The target is an NAD(P)-binding domain-containing protein from diatoms (Bacillariophyta). Its site is a broad surface of loops, flanked by helices and an exposed strand edge. Nothing here is measured: all structures and outcomes are computational predictions.

Target sequence: MTESTSSTATTTTTTTTTTTTLVVGATGATGRHVVKQLLERGQSVRAIARSERRMMDALGEGGSGGANAAAAAAEEEEEDGGGGNAEKFTNLSVIEATLLDMSDEELREHVDGCDAVVSCLGHNVTFGGMYGKPRKLVTKAAQRLCAAMIEDRKRRQQERRPEDEGKEMASPRPGKFILMGSDGVANPDGGDDVRPGKERVAIGMIRALVPPHRDNEGAAKFLHDMGSKQETSALEWCVVRPTDLIDGEVSKFDLFTKPQGSLFGGGVATRSNVAACMVDLILKDELWEEWKFKMPTLINAVE

Starting binder, with 70 residues: SDDYYRWYSSDEAEERRRRELRRKLFEQLMRNGGYYSRRETIRRMLRRFLGGSVDNDDDLQDLIDFFMAL

Predicted starting complex, target first:
């Protein structure tokens, strides 16, 4: 006798669809939170990382929330050797690679089937990372990832069979591309407030002396120009612009359409809040509809 | 029950919250003496513009020293 009634099988099937998200910059201080939080929410994650061990270490530091494989992955060293006993997550796939060294075809294969792509890439803060190549890591990654997402959605559209016309079918949703930016990067649409002269001087010095800032500006401009002109239904984007990034727990935060304060003043964004925002942009349609094609600034609530 | 985030459905509501936030942040600054040292100012600027690249403040130490020497 098999009796198990799905709770709504007789009236409606309201199952939660599992998303698949590609995360680049996944081992970074913010990216690890994105991976961790998606996994805690039962979602599938593909993480591009140069080292699977570093990815697993990043996920272990904060404690993995409730993943059913966590207990099995907490094994001791085996007495006879064999493989390491890094914690395994059934919904996580780690792609050991350097993103910009991948061919376009390899990248497309990893983007294929993803609902969303999150970029938490940043330059290394060493002088070699800041002044060496690639100068446009974040911009080039965004360009290549968005192109791959668009091509994937076009292929899915072409694969719809003519016999399926007239039938109710879920249209492929546009891919979601979410970039972590900085509230020091102006929205190219001109909607941000004009900054005071001291701030303009400071930004000018950063632009001249800190090449990664120009890269972040270039990525934001690329997305702005692409979204305005492409008008395809293949890809939607959002740039999250956190304030002064620090570590901390998930807490209450505000999203604003434009920067809210002085570059020299207070206000912080915890990396876990940035990740929580990005995760909910993926998972909650209301939030995505409000913020797609925008560059919200994120700041922790001040009570 | 409640989401961790808030956003504002009108420009007026958003601007009211932005003003309130600026006031609270200004009050925090004034309780702290109304001043950051030059080094702390540089650290906060670099953290803001490079935050995605920075795992902690120690990662920025060489850049802070470079900017302090300018």
């Amino acid at each position: 006798m098999t009796e198990s009634t799905s709770s709504t099988a007789t009236t409606t099937t309201t199952t939660t669809t599992t998303t698949t998200t590609l995360v680049v910059g996944a081992t970074g201080a913010t990216g690890r939170h994105v991976v961790k939080q998606l996994l805690e929410r039962g979602q599938s994650v593909r993480a591009i990382a140069r080292s699977e061990r570093r990815m697993m270490d990043a996920l272990g530091e904060g404690g993995s929330g409730g993943a059913n494989a966590a207990a099995a992955a907490a094994e001791e060293e085996e007495e006879d050797g064999g493989g390491g006993n890094a914690e395994k997550f059934t919904n996580l796939s780690v792609i050991e690679a350097t993103l910009l060294d991948m061919s376009d075809e390899e990248l497309r294969e990893h983007v294929d089937g993803c609902d969303a792509v999150v970029s938490c890439l940043g330059h290394n803060v060493t002088f070699g990372g800041m002044y060496g190549k690639p100068r446009k890591l974040v911009t080039k990654a965004a360009q290549r990832l968005c192109a791959a997402m668009i091509e994937d959605r076009k292929r899915r559209q072409q694969e719809r069979r003519p016999e399926d016309e007239g039938k109710e079918m879920a249209s492929p949703r546009p891919g979601k591309f979410i970039l972590m930016g900085s509230d020091g990067v102006a929205n190219p649409d001109g909607g941000d407030d004009v900054r005071p002269g001291k701030e303009r001087v400071a930004i000018g010095m950063i632009r001249a002396l800190v090449p990664p800032h120009r890269d972040n500006e270039g990525a934001a401009k690329f997305l702005h120009d692409m979204g305005s002109k492409q008008e395809t239904s293949a890809l939607e984007w959002c740039v999250v612009r956190p304030t002064d990034l620090i570590d901390g727990e998930v807490s209450k935060f505000d999203l604003f359409t434009k920067p809210q304060g002085s570059l020299f003043g207070g206000g912080v964004a915890t990396r876990s809040n940035v990740a929580a925002c990005m995760v909910d942009l993926i998972l909650k349609d209301e939030l995505w509809e409000e913020w797609k094609f925008k560059m919200p600034t994120l700041i922790n609530a001040v009570e | 029950s409640d989401d961790y985030y808030r956003w504002y459905s009108s420009d007026e509501a958003e601007e009211r919250r932005r003003r309130e936030l600026r006031r609270k942040l200004f009050e925090q600054l004034m309780r702290n003496g109304g001043y950051y040292s030059r080094r702390e100012t540089i650290r906060r600027m670099l953290r803001r513009f490079l935050g995605g690249s920075v795992d902690n403040d120690d990662d920025l130490q060489d850049l802070i020293d470079f900017f302090m020497a300018l």

The binder has three helices and an extended N-terminal loop. Numbered positions are always the binder's, and the residues they touch are the target's.

The first design replaces L with G at position 21 and L with M at position 50. L21 rests on F256, Q260, I299 and V302, and L50 on M130, V210 and P212. This form is predicted to perform far worse than the running best, still the starting binder. No reliable pose emerges. Glycine removes a nonpolar side chain and can destabilize a helix, though methionine may also contribute.

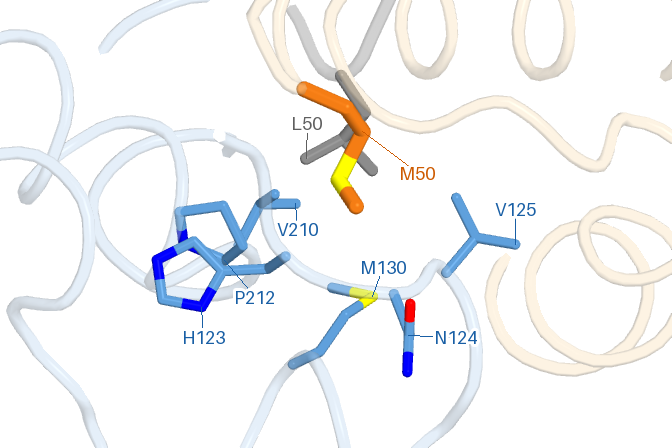
L to M at position 50 near target M130, V210 and P212, with the old side chain gray, the new one orange and target residues blue. Dashes in these pictures mark polar contacts in a single prediction; the description keeps to bonds found in a majority of the models.

Next come K to M at position 24 and D to S at position 55. The old residues touch and hydrogen-bond to the backbones of V302 and A29, respectively. The pair is predicted to weaken binding greatly. Both bonds disappear, the binder shifts, and its Y4 leaves target F253. These polar anchors may help hold the pose.

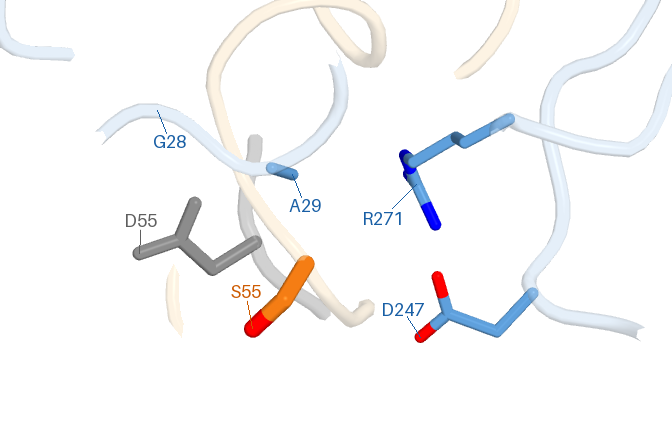
D to S at position 55, near target A29 and D247.

Another design makes E to R at position 27, which has no lasting contact, and F to L at position 49, which sits against G184, I203, I206, H213 and L263. The prediction is worse than for the running best. Leucine keeps those partners and adds backbone hydrogen bonds, while arginine finds no partner. The pose moves and binder Y4 again loses its grip, which the local contacts do not explain.

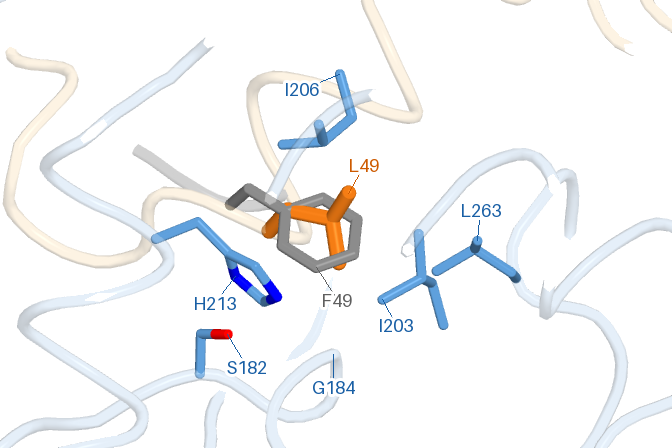
F to L at position 49, near target I206, H213 and L263.

In the N-terminal loop, D to E at position 3 accompanies W to H at position 7. D3 forms a salt bridge with K284, and W7 lies against E286, L287, E290 and W291. The variant loses predicted affinity. The salt bridge goes, and histidine reaches only E290, probably too small and polar to cover tryptophan's patch.

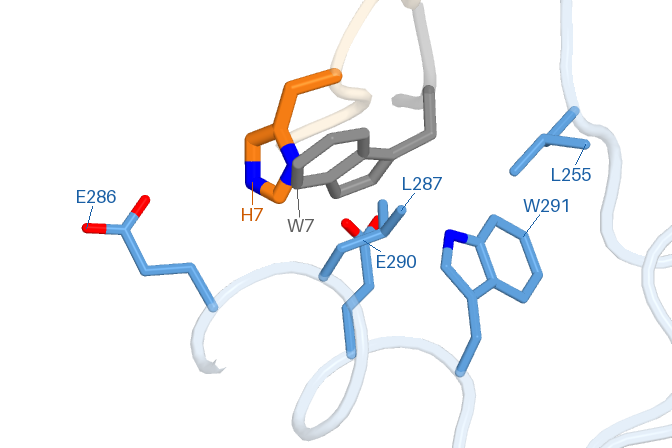
W to H at position 7, near target L287, E290 and W291.

Y to R at position 4 is paired with L to E at position 46. Y4 lies along V250, S251 and F253, bonding backbone to backbone with F253, while L46 grazes V210. The modelled hold becomes far looser, with no dependable pose. Both replacements put charge beside nonpolar surface, and either could be responsible.

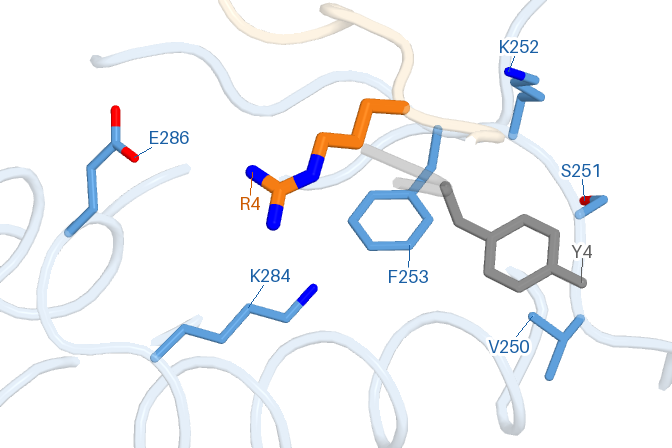
Y to R at position 4, laid onto the earlier pose near target V250 and F253.

The next replacements are R to N at position 18 and F to V at position 67. R18 forms a salt bridge with D193 and touches F256 and the loop after it, while F67 covers L209 and V210. This form is predicted to perform far worse than the running best. It finds no convincing pose, perhaps because the shorter side chains cannot reach those partners.

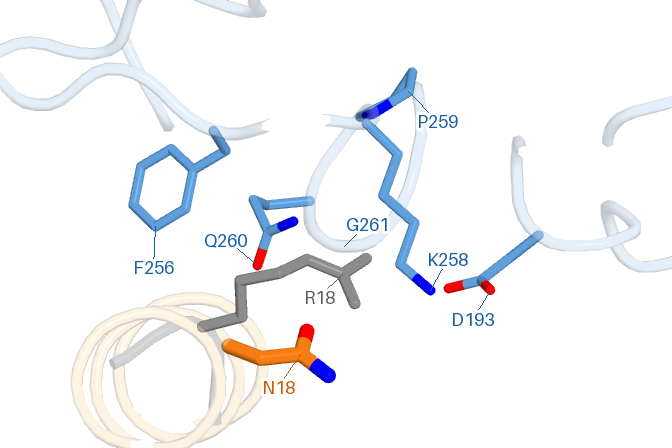
R to N at position 18, near target D193, F256 and Q260.

In helix 2, R to Q at position 44 joins F to H at position 49. R44 pairs with the charge of D244, and F49 occupies the pocket by I206 and L263. Binding is predicted to weaken sharply, and the pose is uncertain. Glutamine cannot form the salt bridge, and histidine may be too polar for the pocket.

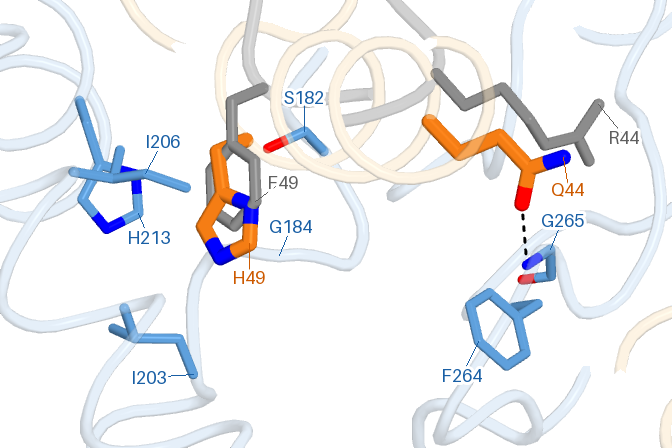
R to Q at position 44 and F to H at position 49, near target I206, H213 and F264.

F to V at position 49 changes the same pocket, alongside G to P at position 52, where glycine skims C120, G122, M180 and L245. The prediction improves, and this becomes the running best. Valine keeps I206, H213 and L263 and gains a backbone bond to S182. Proline settles on M180 and G181, and binder M45 and L46 now meet I206. A smaller nonpolar residue may let the helix reseat, or proline may steady the loop.

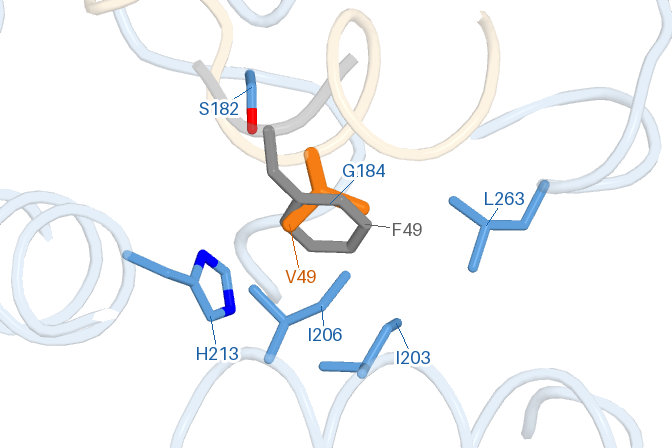
F to V at position 49, near target S182, I206, H213 and L263.

On that background come L to V at position 25 and R to S at position 48. L25 touches G266, G267 and V302. R48 forms a salt bridge with D183 and hydrogen bonds to several backbone groups. The variant gains predicted affinity, and both replacements carry forward. Valine makes only light contact. Serine gives up the salt bridge, but bonds backbone to backbone with D183 and also to the backbone of D244. A compact residue may suit this close approach, although its effect is not isolated.

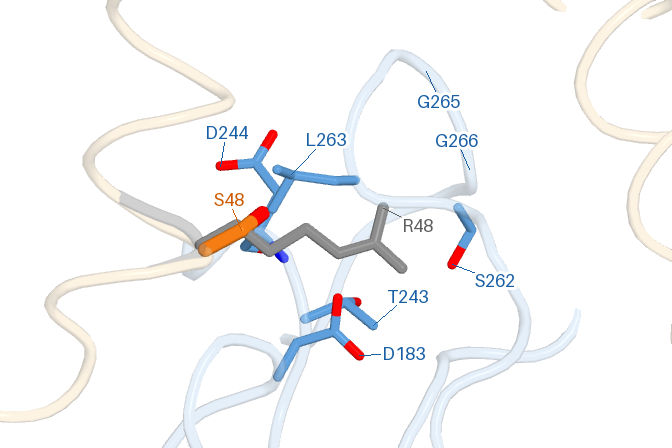
R to S at position 48, near target D183, D244 and L263.

W to Y at position 7 is then combined with P to G at position 52. W7 covers L255, L287, E290 and W291, and P52 touches L121, G122 and M180. The predicted hold is far looser than that of the running best. Tyrosine makes no lasting contact, glycine only brushes the surface, and the binder shifts. Losing the larger ring, the loop's stiffness or both could explain it.

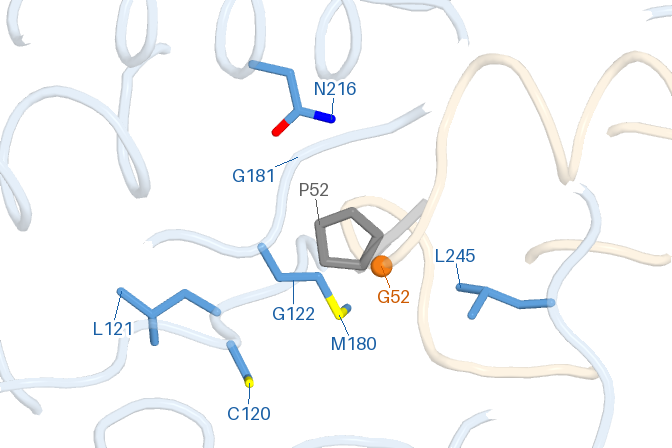
P to G at position 52, near target L121, G122 and M180.

The following design makes Y to L at position 4 and L to F at position 21. Y4 spans V250 through F253, and L21 meets F256, I299 and V302. This form is predicted to perform worse than the running best. Leucine keeps the backbone bond but packs only against V250. Phenylalanine gains Q260, S262 and G267 yet leaves F256, suggesting that where a side chain packs matters more than how widely.

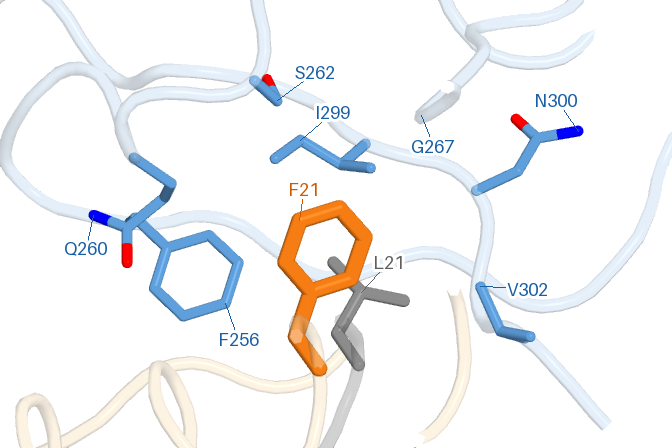
L to F at position 21, near target F256, Q260 and V302.

L to V at position 21 is tried with D to Q at position 55. L21 has the same three partners, and D55 touches G28 and A29, bonding to the latter's backbone. The pair is predicted to strengthen binding and becomes the running best. Valine touches only F256, glutamine preserves the A29 bond, and binder R18 regains a salt bridge with D193 that had lapsed. Of the residues tried at position 21, leucine and valine retain F256, which may be what counts.

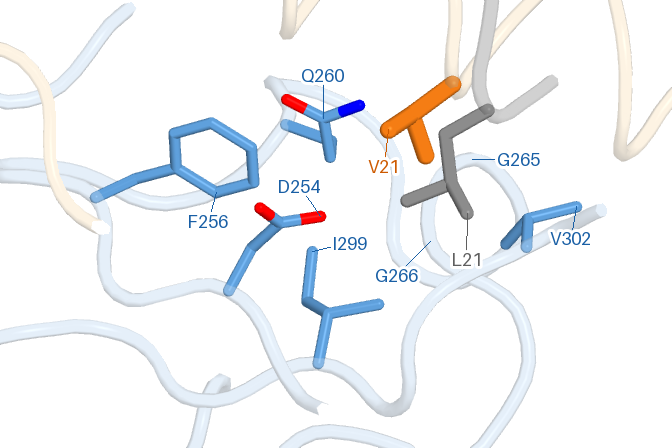
L to V at position 21, near target F256, I299 and V302.

Next are E to A at position 14 and F to Y at position 66. E14 touches F256 and hydrogen-bonds to T257, while F66 lies on F127 and L209. The prediction falls far below the running best. Tyrosine keeps both partners, but alanine loses the T257 bonds and binder R18 loses D193. The disrupted polar network seems the likelier cause.

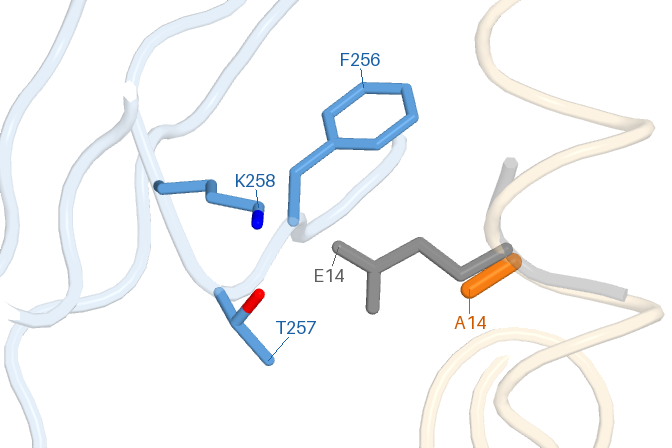
E to A at position 14, near target F256 and T257.

R to Y at position 6 comes with M to F at position 45. R6 bonds through its backbone to F253 and L255, and M45 touches I206. The variant loses much of its predicted affinity. Phenylalanine adds A202, L263 and F264, but the pose shifts and tyrosine holds no contact. The added bulk may pry the binder off the target's strand.

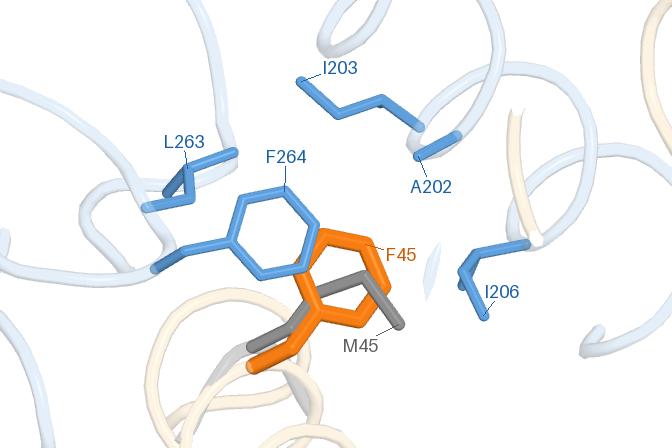
M to F at position 45, near target A202, I206, L263 and F264.

The overall best design carries V21, V25, S48, V49, P52 and Q55. It is predicted to bind far better than the start, with a confidently modelled interface.

Final sequence: SDDYYRWYSSDEAEERRRREVRRKVFEQLMRNGGYYSRRETIRRMLRSVLGPSVQNDDDLQDLIDFFMAL

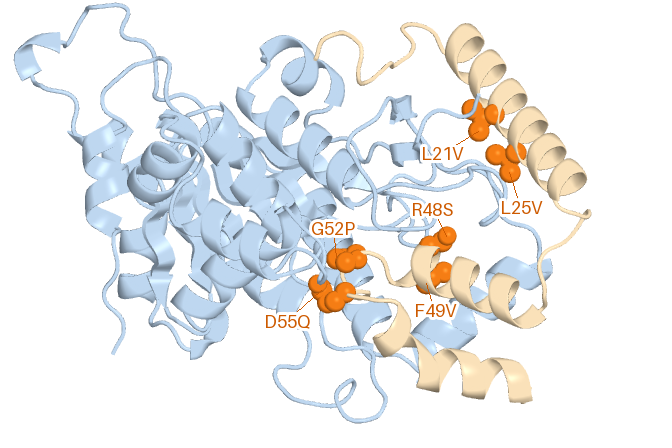
The final complex, with the target pale blue, the binder pale orange and side chains that differ from the start as orange spheres.

Since replacements came in pairs, each preference is an inference. The predictions favor a binder whose positions 4 and 6 pair their backbones with target F253 and L255, with tyrosine at 4 and tryptophan at 7 for the patch by L287 and W291. They favor acidic E14 for T257, basic R18 and R44 for D193 and D244, and a hydrogen-bonding side chain at 55 long enough to reach A29.

Compact residues suit the center: valine at 21 against F256, serine at 48 beside D183, valine at 49 by I206 and L263, and proline at 52 on M180. Aromatics at 66 and 67 cover target F127, L209 and I206. The predictions disfavor glycine at 21, extra bulk at 21 or 45, polar or charged residues at 46 or 49, and changes that pull the N-terminal loop off the target's strand.